A nanobody against a glyoxalase-family protein

A tryptophan sits partway along a strand of the target, flanked by a valine and a glutamate, with a glycine-rich loop nearby. The target is a bacterial protein of the glyoxalase/bleomycin resistance/extradiol dioxygenase family, possibly one domain of it, and the binder is a 122-residue nanobody. Every structure here comes from a model, and every effect on binding is predicted from those structures, not measured.

Target sequence: MLHHVSFGVADIERSAAFYDAVLGALGYVRVWEDLRPNEPDQAVGYGLPGGGDKFTLKLRDERARSPGAGFHLAFAAPSRQAVSQFHQAALAHGGVDNGGPGLRAHYGPTYFAAFVIDPDGHHIEAVCKSER

Starting nanobody: DVQLVESGGGSVQAGGSLRLSCAASGRTSSINQMAWFRQAPGKEREFVVAILLRSGFTSYADSVKGRFTISVDNAKDTVYLQMNSLKPEDTAVYYCAAALRKRGPREFYDYWGLGTQVTVSS

Backbone model:
Amino acid sequence: MLHHVSFGVADIERSAAFYDAVLGALGYVRVWEDLRPNEPDQAVGYGLPGGGDKFTLKLRDERARSPGAGFHLAFAAPSRQAVSQFHQAALAHGGVDNGGPGLRAHYGPTYFAAFVIDPDGHHIEAVCKSER
Amino acid sequence: DVQLVESGGGSVQAGGSLRLSCAASGRTSSINQMAWFRQAPGKEREFVVAILLRSGFTSYADSVKGRFTISVDNAKDTVYLQMNSLKPEDTAVYYCAAALRKRGPREFYDYWGLGTQVTVSS
Repeated sequence: MLHHVSFGVADIERSAAFYDAVLGALGYVRVWEDLRPNEPDQAVGYGLPGGGDKFTLKLRDERARSPGAGFHLAFAAPSRQAVSQFHQAALAHGGVDNGGPGLRAHYGPTYFAAFVIDPDGHHIEAVCKSER
Repeated sequence: DVQLVESGGGSVQAGGSLRLSCAASGRTSSINQMAWFRQAPGKEREFVVAILLRSGFTSYADSVKGRFTISVDNAKDTVYLQMNSLKPEDTAVYYCAAALRKRGPREFYDYWGLGTQVTVSS
């Protein structure tokens, strides 16, 4: 279905520190980087250990920002505990709370999710659809 | 061009330790990432560990976390794999791999060593 997604970010080091923590809570790791200080075409990629990048941060200038209302990206979480850890990590690393870990029955009987806003204003979610 | 040569393989009893080395030569300044993979007979090659050389960021397969440690020497031409608390299921040929610096996402490792055998007996 989706092969990969990238976000434009204003500060690659800040965004990488945030996503190292929040995606680390979900079992995703930094699998690729192209960091060259003071150069415009920098990026950091995330995915499963040993795999290719599925989520990438791309450095853009001050015009980098979230697409706005209605934009949303949900990451698959391996457990309800991982959803809670994602939320805690985001709040500890400069994210903004947008809905605490919990069941969202309107989306399904086992839909357990947490919602945060990243440092560039992107609305993101971690979701687990299992009872565990 | 880059050449990768593994060494340090051998036979050890369960619970023992081994240290693998991967010496890189040639145009090593273009290497962005180093990794170890392993392949047991009749199985697919599997990821063991990687290190991103600029940041030092490491990632480990779940099966080896807490037991294996990757490191790089100061010259960054050699990476090591310290393997502790070895189990019979760690028996495999271990391969070193390197990826070059590229603009854009990584898809493959560009260079591979020929491998070194590790055998862990009970």

Residues are numbered sequentially along each chain, not by an antibody scheme. At the start, the binder's CDR1 residues Asn32 and Gln33 hydrogen-bond to the strand's backbone at target Glu33 and Val31. From CDR2, Leu52 lies against the strand, with Arg54, Ser55, Phe57 and Ser59 making contacts around it. Framework Phe47 rests on target Pro49 and Gly50, while CDR3's Arg106 leans on target Trp32 and hydrogen-bonds to the backbone of Val31 and Gly51. Each mutant is built on, and compared with, the best design so far, called the incumbent.

1. Leu52 to Ile with Lys102 to Arg makes predicted binding much weaker. In the incumbent, Leu52 covers the target strand from Arg30 to Glu33, while Lys102 in CDR3 only grazes target Trp32. The mutant has no reliable placement on the target. Isoleucine branches closer to the backbone than leucine and may fit the strand poorly, but the substitutions are not tested apart.

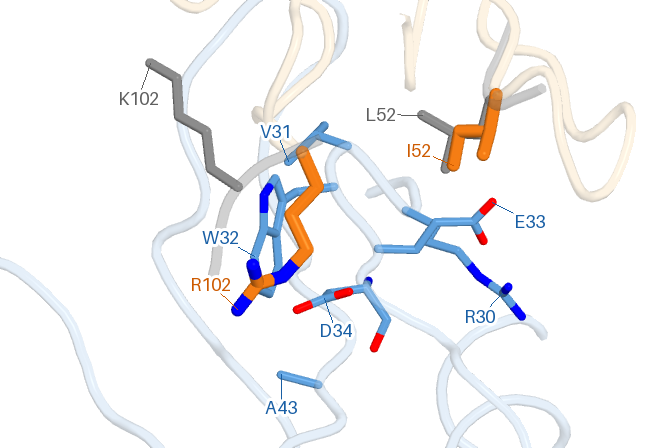
Leu52 to Ile and Lys102 to Arg, overlaid on the earlier pose near target Arg30 to Asp34, with old side chains gray, new ones orange and target residues blue. Throughout, dashed lines are the polar contacts of just the one model drawn; the text follows the consensus of the predictions, so the two can differ.

2. Under Leu52 to Phe and Arg103 to Lys, the modelled interface becomes weaker. Phe52 covers the same stretch of strand as leucine. In CDR3, Arg103 sits near the like-charged target Arg36, whereas Lys103 forms a salt bridge with target Asp41. Binder Arg54 and Arg101 gain contact with Arg36, and Arg106 loses its bond to Gly51. These mostly attractive changes do not explain the decline.

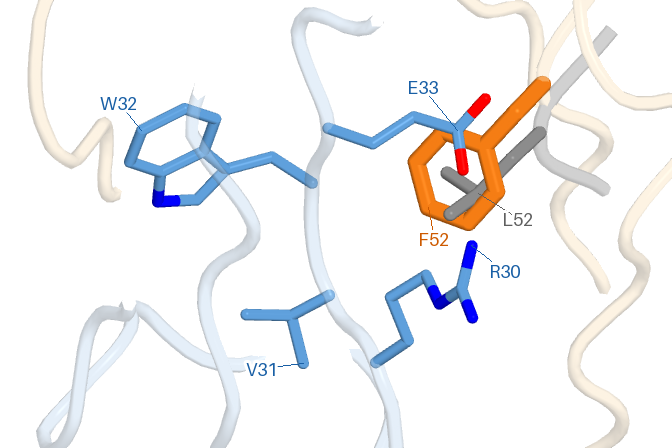
Leu52 to Phe beside target Arg30, Val31, Trp32 and Glu33.

3. Gln33 to Met seems, in the model, not to matter for binding. Glutamine's amide hydrogen-bonds to the backbone of target Val31, which methionine merely brushes. The bond from binder Arg106 to target Gly51 also disappears, so neither bond looks essential. The incumbent stays.

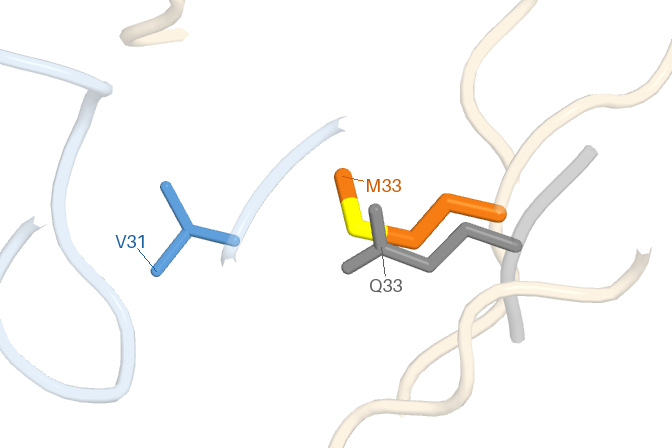
Gln33 to Met beside target Val31.

4. The variant with Ser55 to Val and Arg101 to Leu shows far poorer predicted binding. Ser55 hydrogen-bonds to target Glu33 through both backbone and side chain, while Arg101 in CDR3 has only a glancing contact with target Asp34. The model cannot dock the mutant convincingly. Valine lacks serine's hydroxyl, a plausible cost beside a carboxylate, though removing a positive charge near Asp34 could contribute too.

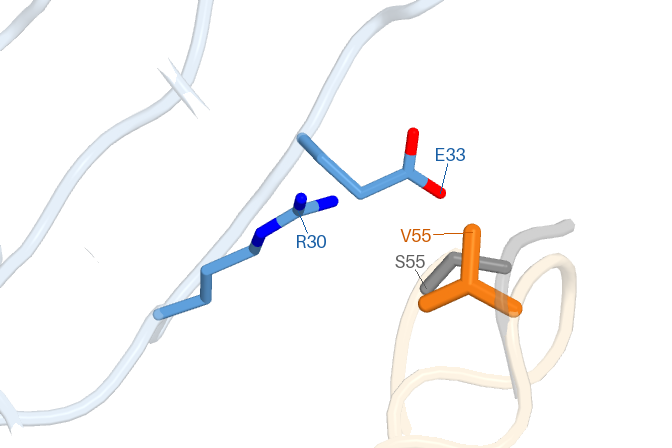
Ser55 to Val beside target Arg30 and Glu33.

5. With Pro105 to Val in place, the binder is predicted to roughly match the incumbent. This CDR3 proline just reaches target Asp53, and valine makes no lasting contact. Binder Arg106 again lets go of target Gly51 at no evident cost. The proline is retained.

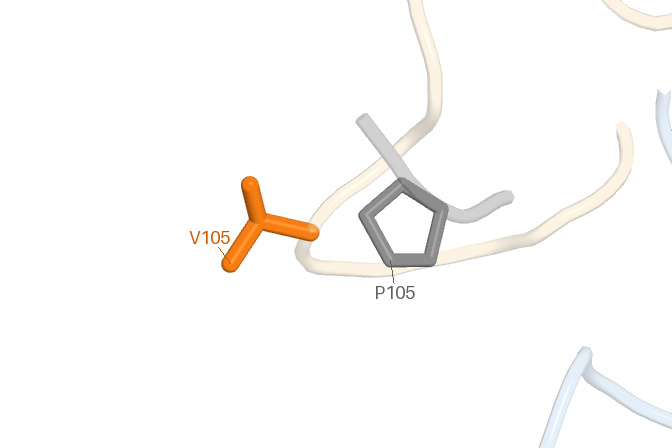
Pro105 to Val, with the old binder overlaid on the new pose and no target residue close enough to draw.

6. Ser59 to Leu with Pro105 to Tyr makes computed binding weaker. Ser59 rests on target Val29, and leucine extends that contact to Val31. Tyr105 reaches target His3 and His4 in place of proline's faint contact with Asp53. Binder Asn32 gains contact with target Trp32, while the Arg106 bond to Gly51 goes. The larger side chains touch more of the target without improving the design, and the contacts do not reveal why.

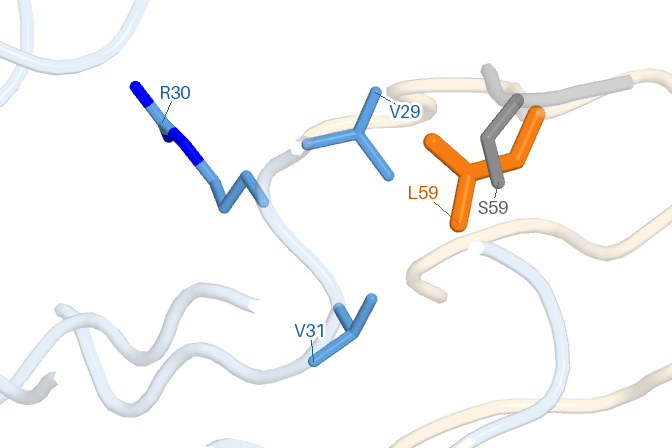
Ser59 to Leu beside target Val29, Arg30 and Val31.

7. Under Leu52 to Phe and Arg103 to Ser, the predicted interface becomes much weaker. Serine removes the positive charge near target Arg36, yet no dependable complex emerges. Mutant 2 carries the same Phe52 with lysine at 103 and fares less badly. That suggests a long, positive side chain is useful at 103, at least alongside Phe52, perhaps because it can reach target Asp41.

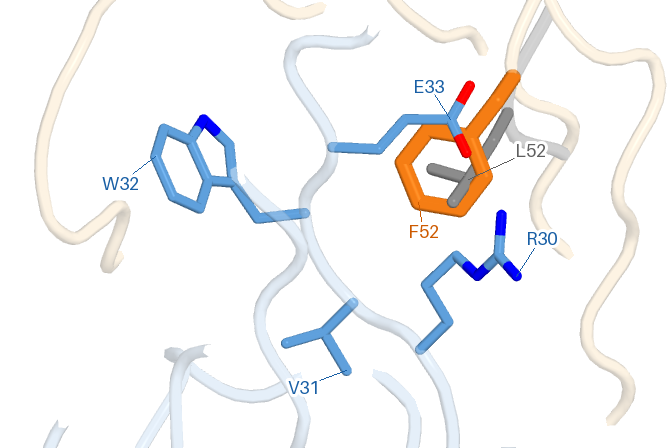
Leu52 to Phe against the target strand from Arg30 to Glu33.

8. Leu52 to Arg seems to hurt predicted binding badly. Leucine's contacts along the target strand give way to an uncertain pose, and this time a single substitution is responsible. A long, charged side chain probably suits the spot against target Val31 and Trp32 poorly, even with the acidic Glu33 close by.

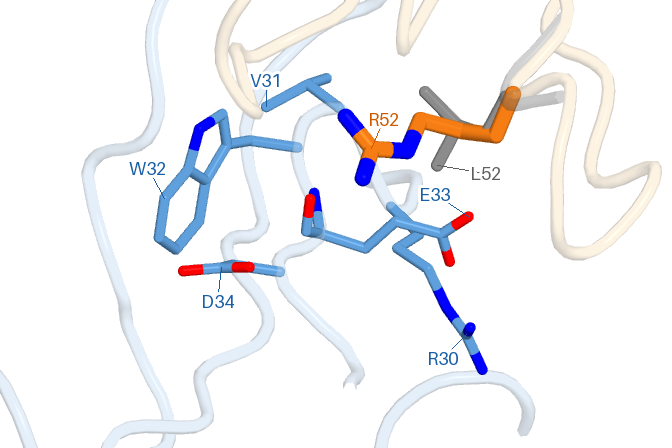
Leu52 to Arg, overlaid on the earlier pose near target Arg30 to Asp34.

9. The Leu52 to Glu variant shows far poorer computed binding. A negative charge might in principle pair with target Arg30, but the model again finds no settled placement. Since both signs of charge fail, the likely requirement is a nonpolar side chain that can lie against the strand without needing water around it.

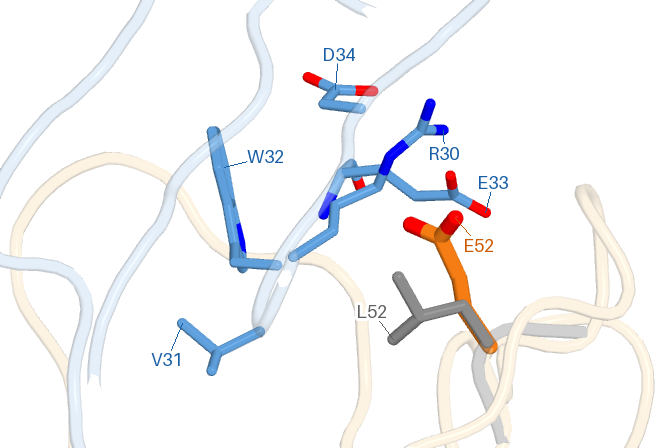
Leu52 to Glu, overlaid on the earlier pose near target Arg30 to Asp34.

10. With Pro105 to Ser in place, the binder is predicted to outbind the incumbent, and it takes over that role. Serine gives up proline's slight contact with target Asp53 and makes no stable one itself, but the pose shifts. The backbones of binder Leu100 and Arg101 now hydrogen-bond to target Trp32, and binder Asn32 packs against it. Arg103 moves away from target Arg36, and Arg106 loses its bond to Gly51. The benefit looks indirect, perhaps from a more pliable CDR3. Valine's neutral result suggests that simply removing the proline is not enough.

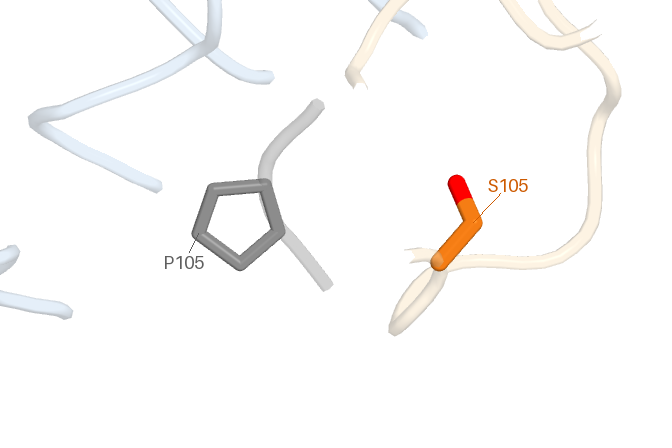
Pro105 to Ser, with the old binder overlaid on the new pose and no target residue near enough to show.

11. Arg106 to Gly makes modelled binding weaker. In the new incumbent's pose, Arg106 has no consistent contact with the target, and neither does its replacement. However, the backbone bond from binder Leu100 to target Trp32 is lost. The substitution may unsettle this arrangement of CDR3, so the arginine stays.

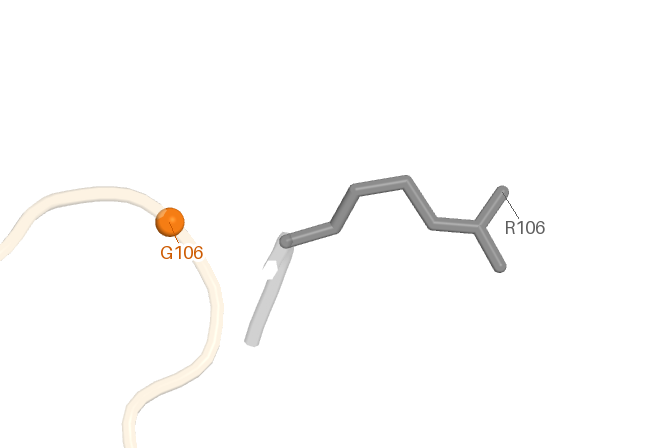
Arg106 to Gly, with the old binder overlaid on the new pose and no target residue within drawing range.

12. Under Leu52 to Ala and Arg54 to Tyr, the computed interface becomes much weaker. In the incumbent, Leu52 contacts target Arg30, Val31 and Glu33, and Arg54 hydrogen-bonds to the backbone of target Leu35. The mutant has no trustworthy pose. Alanine removes most of the nonpolar surface and tyrosine replaces a flexible hydrogen-bond donor with a stiff ring, so either could be responsible.

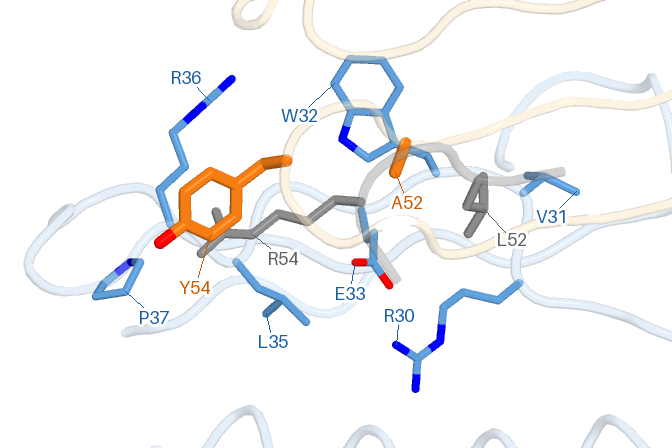
Arg54 to Tyr and Leu52 to Ala near target Arg30 to Glu33 and Leu35 to Pro37.

13. Gln33 to Phe with Phe57 to Glu seems to hurt predicted binding severely. Gln33 bonds to the backbone of target Val31 and Phe57 lies against target Arg30, but the mutant cannot be placed with confidence. Methionine's result argues that losing the bond alone is tolerable. Likelier causes are the bulk of a ring at 33, or trading the ring at 57 for a negative charge near target Asp20.

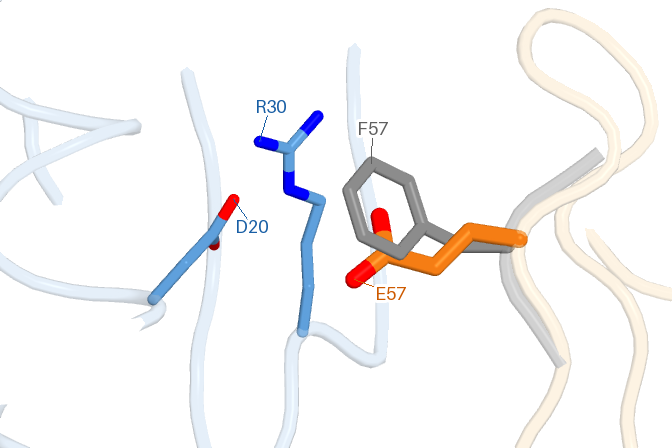
Phe57 to Glu, overlaid on the earlier pose beside target Asp20 and Arg30.

14. The variant with Leu52 to Lys and Phe108 to Leu shows much poorer modelled binding, with no clear docking position. Lysine puts a charge against the target strand, as the unsuccessful arginine and glutamate do. In CDR3, Phe108 nestles against target Val31, Trp32, Gly51 and Gly52, and leucine offers a smaller surface. The charge could well be enough, so the ring's importance remains open.

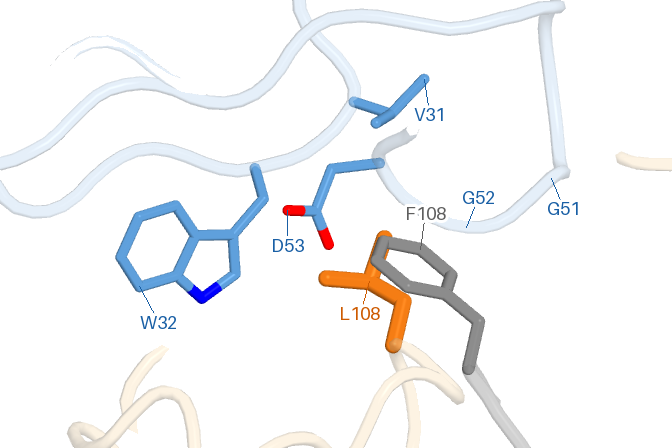
Phe108 to Leu near target Val31, Trp32 and Gly51 to Asp53.

15. With Gln33 to Arg and Lys102 to Pro in place, the binder appears in the model to outbind the incumbent, and both substitutions carry forward. Arg33 drops the bond to target Val31 and only skims Val31 and Trp32. Pro102 packs against target Asp34, where lysine has no regular partner. The pose shifts again, and target Trp32 loses its contacts with binder Asn32, Leu100 and Arg101. In exchange, Leu52 regains Trp32, the Arg54 backbone bonds to target Glu33, and Phe57 reaches target Asp20. Proline may steady CDR3 in a way that seats CDR2 better, but neither substitution can take sole credit.

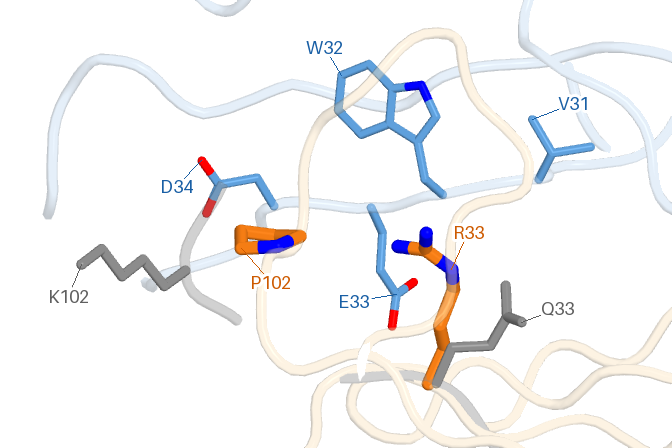
Lys102 to Pro and Gln33 to Arg near target Val31 to Asp34, with the old binder overlaid on the new pose.

16. Pro102 to Gly with Ser105 to Gly makes predicted binding much weaker. Proline's contact with target Asp34 dwindles to a graze, position 105 loses its light touch on target Gly52, and binder Arg103 comes away from target Trp32. Removing the proline ring while adding glycines may leave CDR3 too loose to hold its shape. The incumbent stands.

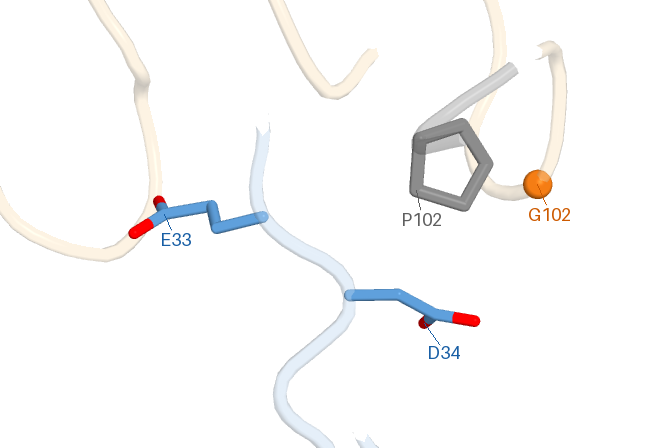
Pro102 to Gly beside target Glu33 and Asp34.

17. Under Ser105 to Gly and Arg106 to Gly, the predicted interface becomes stronger, and this mutant becomes the incumbent. Ser105 and Arg106 each only brush target Gly52. Gly105 lightly meets target Trp32, Gly51 and Gly52, while Gly106 forms a backbone-to-backbone hydrogen bond with Gly51. Binder Arg54 also gains packing on target Glu33. Shedding side chains plausibly lets the two loops approach closely. Gly106 alone hurts in mutant 11, so its value seems to depend on its neighbours and the pose. Gly105 appears in mutant 16 too, which points to the loss of Pro102 as the likelier problem there.

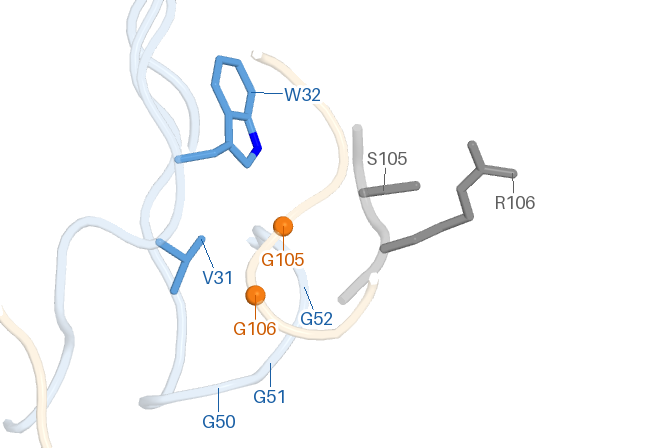
Arg106 to Gly and Ser105 to Gly near target Val31, Trp32 and Gly50 to Gly52, with the old binder overlaid on the new pose.

Mutant 17 is the best design overall, with a confidently modelled interface and far better predicted binding than the start. It differs from the starting nanobody by Gln33 to Arg, Lys102 to Pro, Pro105 to Gly and Arg106 to Gly.

Final nanobody: DVQLVESGGGSVQAGGSLRLSCAASGRTSSINRMAWFRQAPGKEREFVVAILLRSGFTSYADSVKGRFTISVDNAKDTVYLQMNSLKPEDTAVYYCAAALRPRGGGEFYDYWGLGTQVTVSS

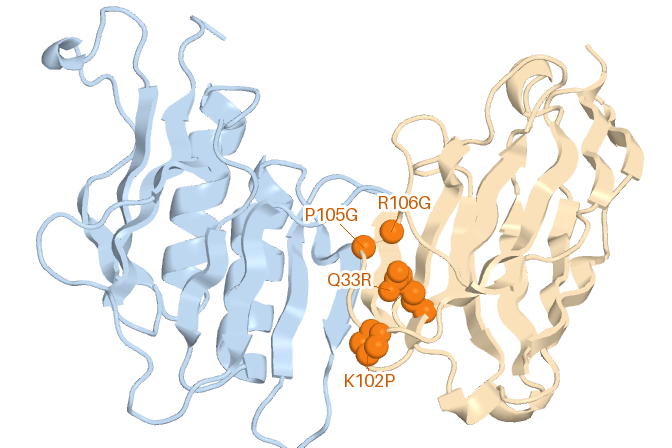
The whole final complex, with the target pale blue, the binder pale orange and the side chains that differ from the start as orange spheres.

For this target, the predictions favor a binder that covers the strand from Val29 to Asp34, with CDR2 at the core. Leucine is the preferred residue at binder position 52, against target Arg30 to Glu33. Every mutant that replaces it fares worse, although only arginine and glutamate are tested alone. Around it, the best model has small, polar Ser55 bonding to target Arg30 and Glu33, Arg54 bonding to the backbone of Leu35, and aromatic Phe57 across Asp20, Val29 and Arg30. Binder Ser59 rests on Val29, Asn32 bonds to the backbone of target Glu33, and Phe47 covers Pro49 and Gly50.

In CDR3, the predictions favor a rigid proline at 102 against target Asp34, followed by a long, positive side chain. Arg103 packs on target Trp32 and forms salt bridges with Asp34 and Asp41, despite the nearby Arg36. With that proline present, glycines at 105 and 106 suit the target's own glycine-rich loop. The models argue most clearly against charge at 52 and, less directly, against losing the hydroxyl at 55, the ring at 57 or the proline at 102.